Target, a DUF6265 domain-containing protein from Sphingomonas: MLLLLASLTLDARQPDLGWLAGHWCTEPKNGTVICDSWAPMDKGVMHGKNISRTGGTVRTNETMTITVDELGMVFHAEPANQAPGDFRMATFDPAARSVTFEERSHDYPQRVRYRREGEKLLAEISMLDGSKAVRWTFHRTLE

Starting design, a 63-residue minibinder: VPPLFRLSAVISAFEDDDGIDDDEIDAFGQDNEELQALLREVKRLGGDRDAFIERFRAWLRSP

Here is the predicted structure of the unmutated complex.
């Protein structure tokens, strides 16, 4: 009886991407920094933004959402000067703090991956099989 | 043309009057030597956004 109650408190019907929330920036390279920021999940939506900063100039490269629906989670990307695109959650590993979103009908990328390692956030885009990968290593920042 | 998600910063840099600079290539290609080489080649040839997209997609099709 008591053990069954403890099991119910671990219901994972709603995937928890709380580990993704934060402000994440690359190491500066000759004064240029790339940052992802993700707000916590609120009412089934996480809002994200990707920026680059060079000197005093900030450019918003993309806005994004991760939305919960009846079929799971969807990553929606709105690049600044390109058509929007959707990727459906394909894998979710809460112990590894890892998530992938995929859409096989896109030419590239077909897969978007996030993985958190302590105060690092690793992001990757690739083909479905992981080929032609492009990666970013972000570090958690205050803003 | 389907979106090149997460590469929009690169695309925007090629739309600027002076194109992408070496500091941007270092930042955007930081962990990918093939992407860095591709960006430098497009810059060296005076290529624009369309040249980058064409070269990037040719790279996607290569073995």
């Amino acid at each position: 009886m008591l053990l069954l109650l403890a099991s119910l408190t671990l219901d994972a019907r709603q995937p928890d991407l709380g580990w993704l929330a934060g402000h994440w920036c690359t190491e500066p390279k000759n004064g240029t920094v790339i940052c992802d920021s993700w707000a916590p999940m609120d009412k089934g939506v996480m809002h994200g933004k990707n920026i680059s900063r060079t000197g005093g100039t900030v450019r918003t490269n993309e806005t994004m959402t991760i939305t919960v629906d009846e079929l799971g989670m969807v990553f929606h990307a709105e690049p600044a000067n390109q058509a929007p695109g959707d990727f459906r959650m394909a894998t979710f590993d809460p112990a590894a703090r890892s998530v992938t979103f995929e859409e096989r009908s896109h030419d590239y990328p077909q897969r978007v991956r996030y993985r958190r390692e302590g105060e690092k956030l690793l992001a990757e885009i690739s083909m479905l099989d992981g080929s032609k990968a492009v990666r970013w290593t972000f570090h958690r920042t205050l803003e | 043309v389907p979106p090149l998600f997460r590469l929009s910063a690169v695309i925007s840099a090629f739309e600027d009057d002076d194109g992408i600079d070496d500091d941007e290539i270092d930042a955007f290609g930081q962990d990918n030597e093939e992407l860095q080489a591709l960006l430098r080649e497009v810059k060296r040839l005076g290529g624009d956004r369309d040249a980058f997209i064409e070269r990037f997609r040719a790279w996607l099709r290569s073995p």

The site spans target strands bearing D36, E62, F75, I125 and W136, and loops bearing Q82, D107, Y108 and K132. Names like these always mean target residues; binder residues are given by position. Every structure and binding effect here is computed, not measured.

## Step 1: position 7

Problem: The loop leucine at position 7 grazes E62, Y108 and I125. How does L to K affect the predicted bound state?

Solution: It is destabilised. Lysine finds no steady partner, the binder shifts, and positions 4 to 6 lose packing. A charge probably sits poorly beside Y108 and I125.

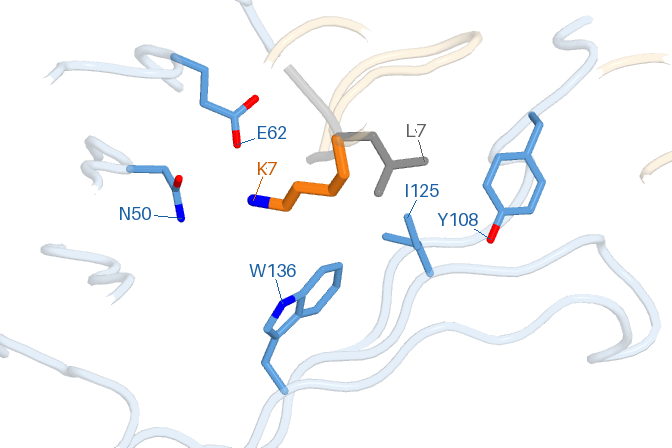
L to K at position 7 near E62, Y108 and I125, with the old side chain gray, the new orange and target residues blue. Only one of the repeated predictions is pictured each time, with dashes for its possible hydrogen bonds; some don't hold up in repeat predictions, and the text doesn't count them.

## Step 2: positions 11 and 60

Problem: I to S at position 11 accompanies L to E at position 60. The isoleucine rests on Q82, the leucine on Y108 and K132. Is the pair deleterious to predicted binding?

Solution: Yes, severely. No reliable binding arrangement emerges. Losing two hydrophobic side chains may be responsible, but their effects cannot be separated.

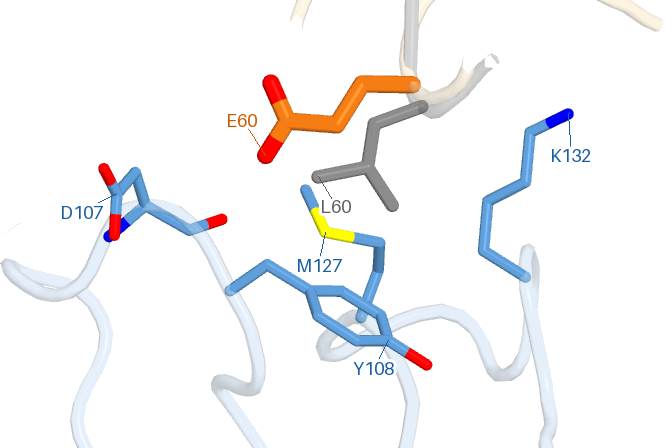
L to E at position 60, with D107, Y108, M127 and K132.

## Step 3: positions 4 and 5

Problem: Leucine 4 lies against Y108 and hydrogen-bonds to Q82 through its backbone; phenylalanine 5 nestles among E62, M64, F75, A77, P109, V112 and I125. With L to H at position 4 and F to Y at position 5, is predicted binding tighter, looser or the same?

Solution: Looser. Histidine keeps the Q82 bond but leaves Y108, and tyrosine only skims Q82 and P109. The largely nonpolar pocket may reject a hydroxyl, though either mutation could contribute.

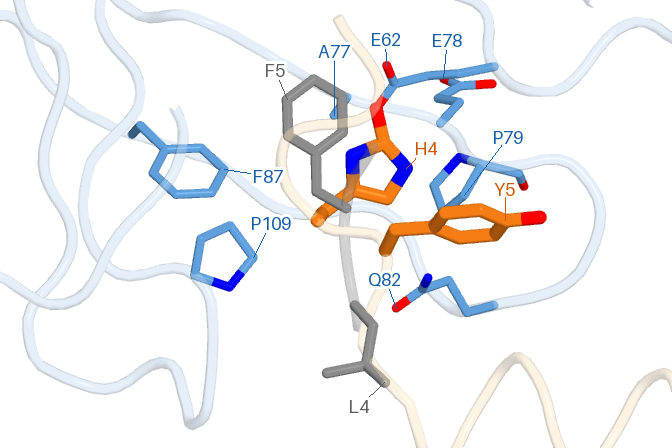
L to H at position 4 and F to Y at position 5, with E62, A77, Q82 and P109.

## Step 4: positions 1 and 8

Problem: Valine 1 has no steady contact, while serine 8, in the first helix, hydrogen-bonds to E62 and the N61 backbone. What do V to K at position 1 and S to A at position 8 do to the modelled complex?

Solution: They stabilise it, giving the best design so far. Lysine forms a salt bridge with D107. Alanine packs against E62 and P79 and bonds to E62 through its backbone. Charge pairing, a snugger fit or both could explain the gain.

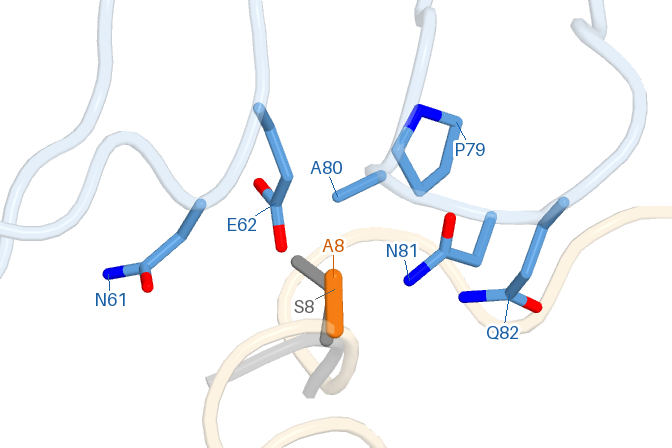
S to A at position 8, with N61, E62 and P79.

## Step 5: positions 8, 13 and 59

Problem: Alanine 8 sits against E62 and P79, alanine 13 brushes R59, and tryptophan 59 lies on K132. Are A to F at position 8, A to E at position 13 and W to N at position 59 expected to harm binding?

Solution: Yes, greatly. The binder moves, phenylalanine ends up on Q82, and glutamate only grazes T32 and T54. Asparagine keeps a backbone bond to K132 without the packing. Crowding at position 8 is one possible cause.

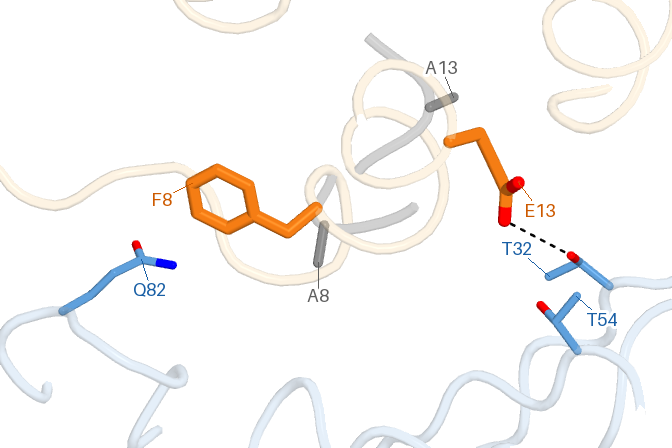
A to F at position 8 and A to E at position 13, with T32, T54 and Q82, the old binder overlaid on the new pose.

## Step 6: position 11

Problem: In the best design so far, isoleucine 11 makes only slight contact with Q82. What is the predicted verdict on I to L at position 11?

Solution: Tighter, and the mutation is kept. Leucine packs properly against Q82. Branching farther from the backbone probably improves its reach and also suits the helix.

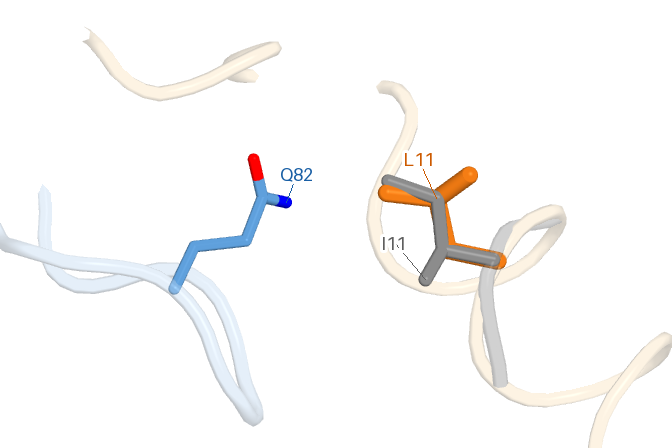
I to L at position 11, with Q82.

## Step 7: position 5

Problem: Phenylalanine 5 fills the pocket around M64, F75, A77 and V112. How would you characterise the predicted impact of F to S at position 5?

Solution: The bound state is destabilised. Serine hydrogen-bonds to E62 and touches F87 and P109, but positions 7 and 8 lose their backbone bonds to E62. One polar contact apparently cannot replace a buried ring.

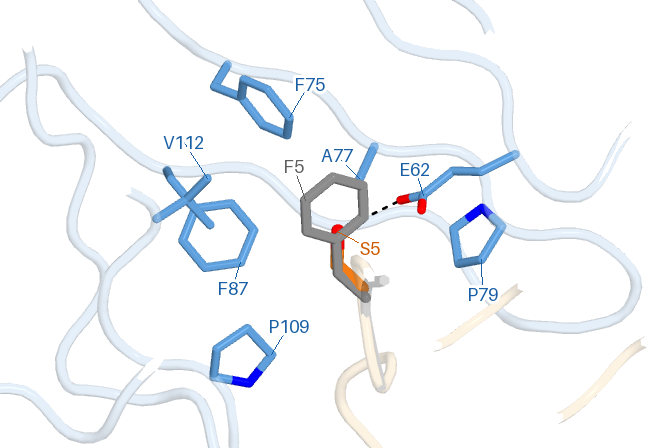
F to S at position 5, with E62, F75, F87 and P109.

## Step 8: positions 6, 9 and 60

Problem: Arginine 6 forms a salt bridge with D36 and hydrogen-bonds to Y114. Alanine 9 touches N61, and leucine 60 touches Y108 and K132. Is R to M at position 6, with A to L at position 9 and L to R at position 60, deleterious to modelled binding?

Solution: Yes. Methionine retains only packing on I125. The new leucine reaches I34 and the new arginine pairs with D107, but these gains seem not to offset the lost polar network.

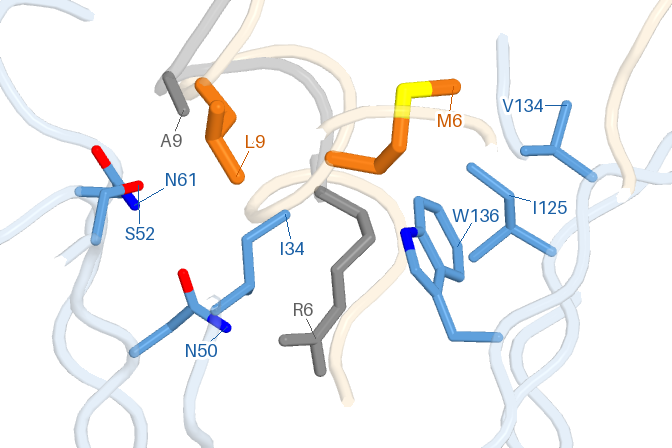
R to M at position 6 and A to L at position 9, with I34, N61 and I125.

## Step 9: positions 5, 12 and 23

Problem: Phenylalanine 5 occupies its pocket, serine 12 now lacks a steady partner, and aspartate 23 touches N30. Do F to I at position 5, S to T at position 12 and D to L at position 23 tighten or loosen predicted binding?

Solution: They loosen it. Isoleucine misses M64, F75 and V112, threonine skims R59 and A80, and leucine stays on N30. An underfilled pocket is a plausible cause, though untested alone.

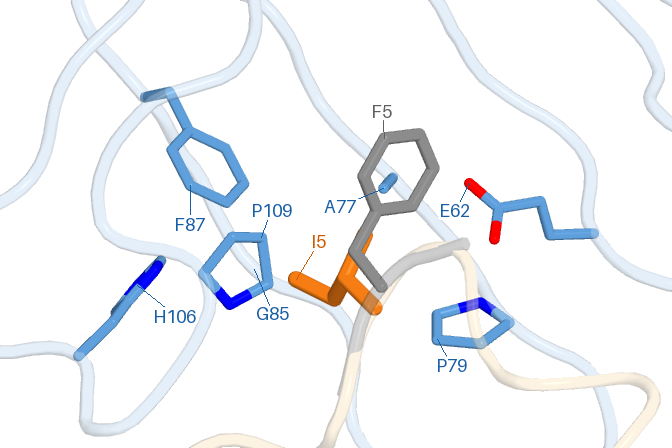
F to I at position 5, with A77, P79, F87 and P109.

## Step 10: positions 9 and 11

Problem: Alanine 9 meets N61 and leucine 11 meets Q82. How does the computed bound state respond to A to V at position 9 and L to I at position 11?

Solution: It is destabilised. Both keep their partners, but positions 7 and 8 lose their backbone bonds to E62. Undoing step 6 probably contributes, and two beta-branched residues may strain the helix.

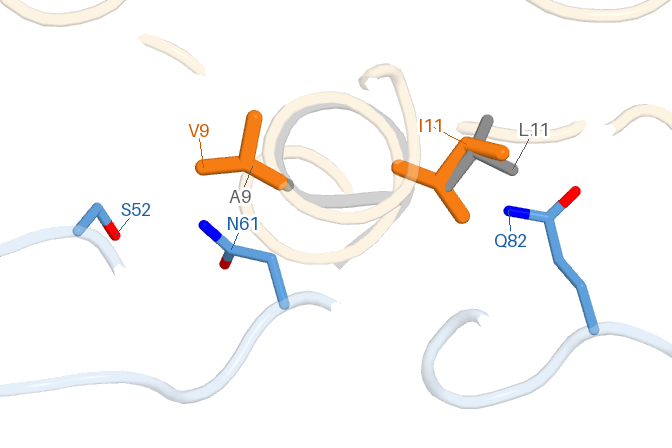
A to V at position 9 and L to I at position 11, with N61 and Q82.

## Step 11: positions 32 and 56

Problem: Asparagine 32 lies along V134 and R135, bonding to the R135 backbone, and phenylalanine 56 rests on Y108. Are N to D at position 32 and F to Y at position 56 predicted to be deleterious?

Solution: Yes, strongly, and no trustworthy complex emerges. Aspartate cannot donate a side-chain hydrogen bond, and tyrosine adds a hydroxyl to accommodate, but which matters is unknown.

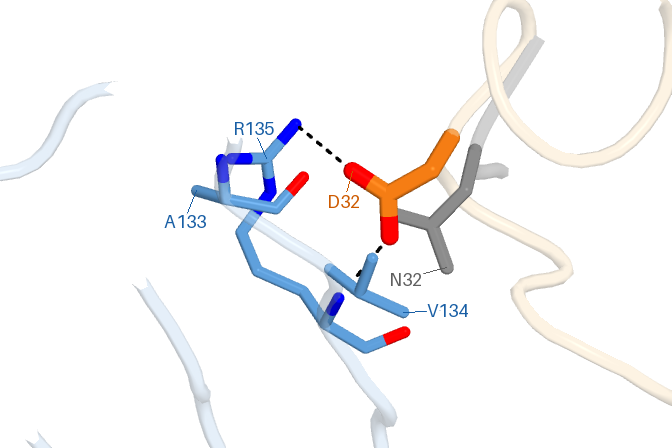
N to D at position 32, with A133, V134 and R135.

## Step 12: position 12

Problem: Serine 12 has no lasting target contact. Is predicted binding tighter, looser or the same with S to T at position 12 alone?

Solution: Looser. Threonine brushes R59, N61 and A80, while positions 7 and 8 lose their backbone bonds to E62. It may nudge the helix in this design, and could account for some of the loss in step 9.

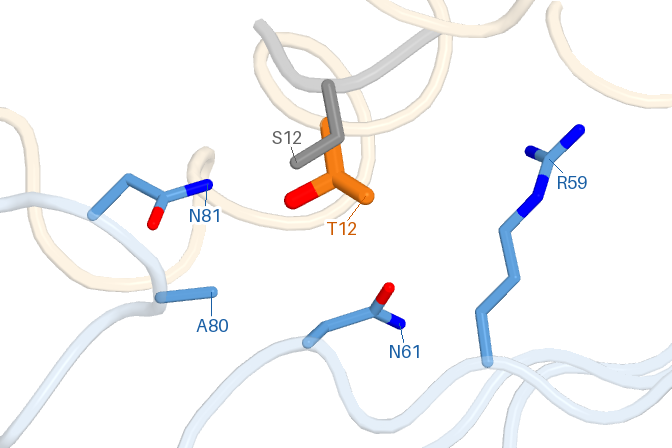
S to T at position 12, with R59, N61 and A80.

## Step 13: position 27

Problem: Alanine 27, in the second helix, sits on T32. What is the expected impact of A to P at position 27?

Solution: The bound state is destabilised. Proline makes a backbone bond to W136, but the binder repositions and loses packing at positions 4 and 5. Proline probably distorts the helix.

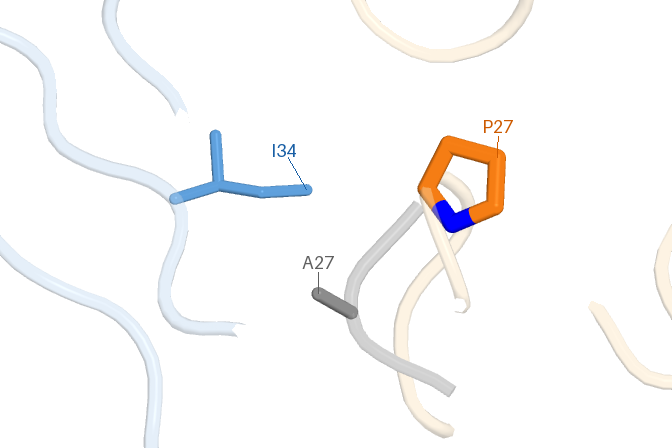
A to P at position 27, with I34, the old binder overlaid on the new pose.

## Step 14: positions 2, 3 and 12

Problem: Proline 2 touches H106, proline 3 touches P79, Q82, P84 and G85, and serine 12 has no steady partner. Do P to L at position 2, P to V at position 3 and S to T at position 12 harm predicted binding?

Solution: No; they are highly advantageous, and all carry forward. Leucine packs on Y108, valine packs on P79 and G85, and threonine just grazes R59. Positions 1 and 3 now bond backbone to backbone with D107 and Y108. Replacing proline frees backbone NH groups, which probably permits this strand-like pairing. Since the threonine alone is unfavorable, the gain likely comes from position 2, position 3 or both.

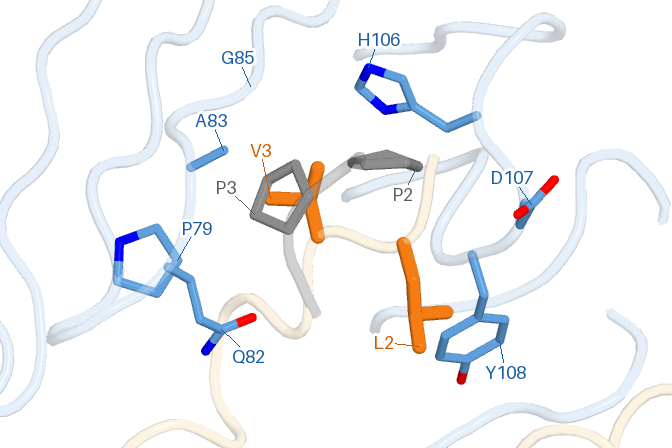
P to L at position 2 and P to V at position 3, with P79, G85, D107 and Y108.

## Step 15: position 16

Problem: Aspartate 16, in a loop, has no steady partner in the best design so far. What is the modelled verdict on D to E at position 16?

Solution: Looser. The longer side chain forms a salt bridge with R59, but position 31 loses one with K29. The contacts do not clearly explain the net loss.

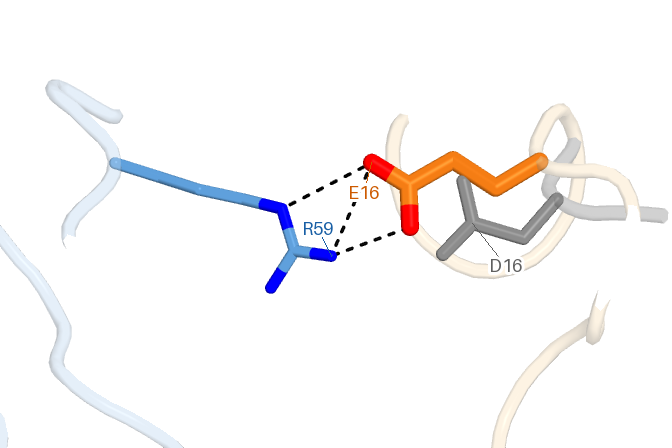
D to E at position 16, with R59.

## Step 16: positions 27 and 49

Problem: Alanine 27 rests on T32, and arginine 49 hydrogen-bonds to the N81 backbone. How do A to G at position 27 and R to H at position 49 affect the predicted complex?

Solution: They destabilise it greatly. Glycine only skims I34, histidine has no steady partner, and positions 1 and 3 lose packing. A floppier helix and the missing bond may both contribute.

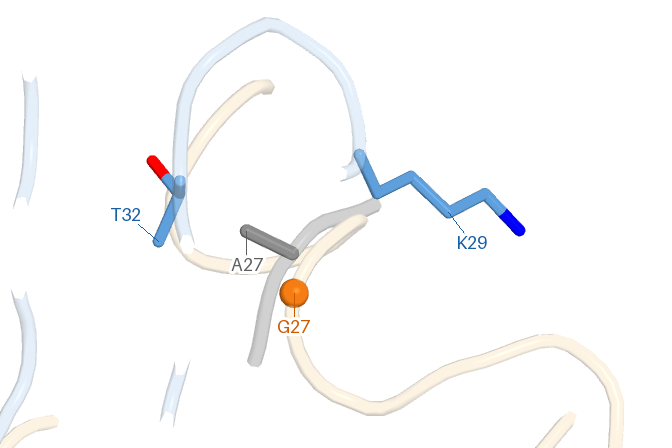
A to G at position 27, with K29 and T32.

## Step 17: positions 4 and 7

Problem: Leucine 4 bonds to Q82 through its backbone; leucine 7 does likewise with E62 and packs against I125 and W136. Are L to R at position 4 and L to V at position 7 deleterious to computed binding?

Solution: Yes, markedly. Arginine gains a salt bridge with D107, valine touches Y108 instead, and both backbone bonds disappear. Valine may be too short for leucine's place, or arginine may pull the loop aside.

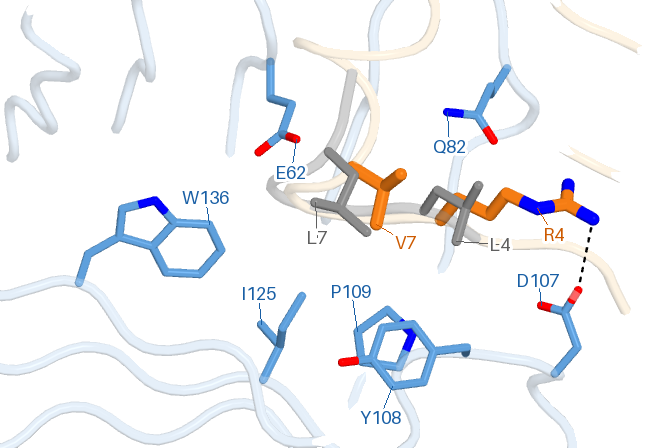
L to R at position 4 and L to V at position 7, with Q82, D107, Y108 and I125.

## Step 18: positions 6, 9 and 57

Problem: Arginine 6 pairs with D36 and bonds to Y114, alanine 9 brushes N61, and arginine 57 pairs with D107. With R to E at position 6, A to T at position 9 and R to K at position 57, is predicted binding tighter, looser or the same?

Solution: Much looser. Threonine hydrogen-bonds to N61, but both salt bridges vanish and glutamate sits close to the like charge of D36. That repulsion is a likely contributor.

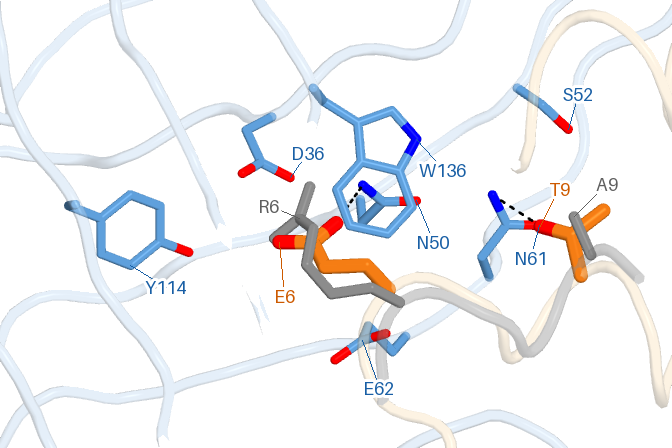
R to E at position 6 and A to T at position 9, with D36, N61 and Y114.

## The resulting design

The best design overall comes from step 14, retains the mutations of steps 4 and 6, and is predicted to bind far better than the start: KLVLFRLAAVLTAFEDDDGIDDDEIDAFGQDNEELQALLREVKRLGGDRDAFIERFRAWLRSP

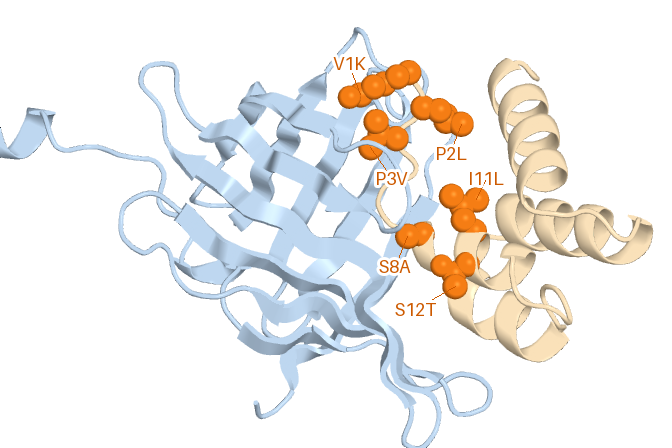
The final complex, target pale blue and binder pale orange, with side chains that differ from the start as orange spheres.

## What this target wants

The predictions favor a binder whose N-terminal segment carries the interface. Lysine, leucine and valine at positions 1 to 3 allow backbone pairing with D107 and Y108. Position 5 favors phenylalanine in the pocket by M64 and F75, and position 6 arginine facing D36 and Y114. Leucine suits positions 4, 7 and 11, and small alanine at position 8 fits beside the backbone bonds to E62.

Supporting contacts, mostly tested in combination, come from alanine 27 on T32, asparagine 32 on R135, arginines 49 and 57 on N81 and D107, and hydrophobic residues at positions 56, 59 and 60 on Y108 and K132.

The predictions argue against prolines at positions 2 and 3 together, polar or smaller residues at position 5, an acid at position 6, lysine at position 7, and helix breakers at position 27. A new salt bridge is no guarantee of a predicted gain, especially when existing contacts are lost along the way.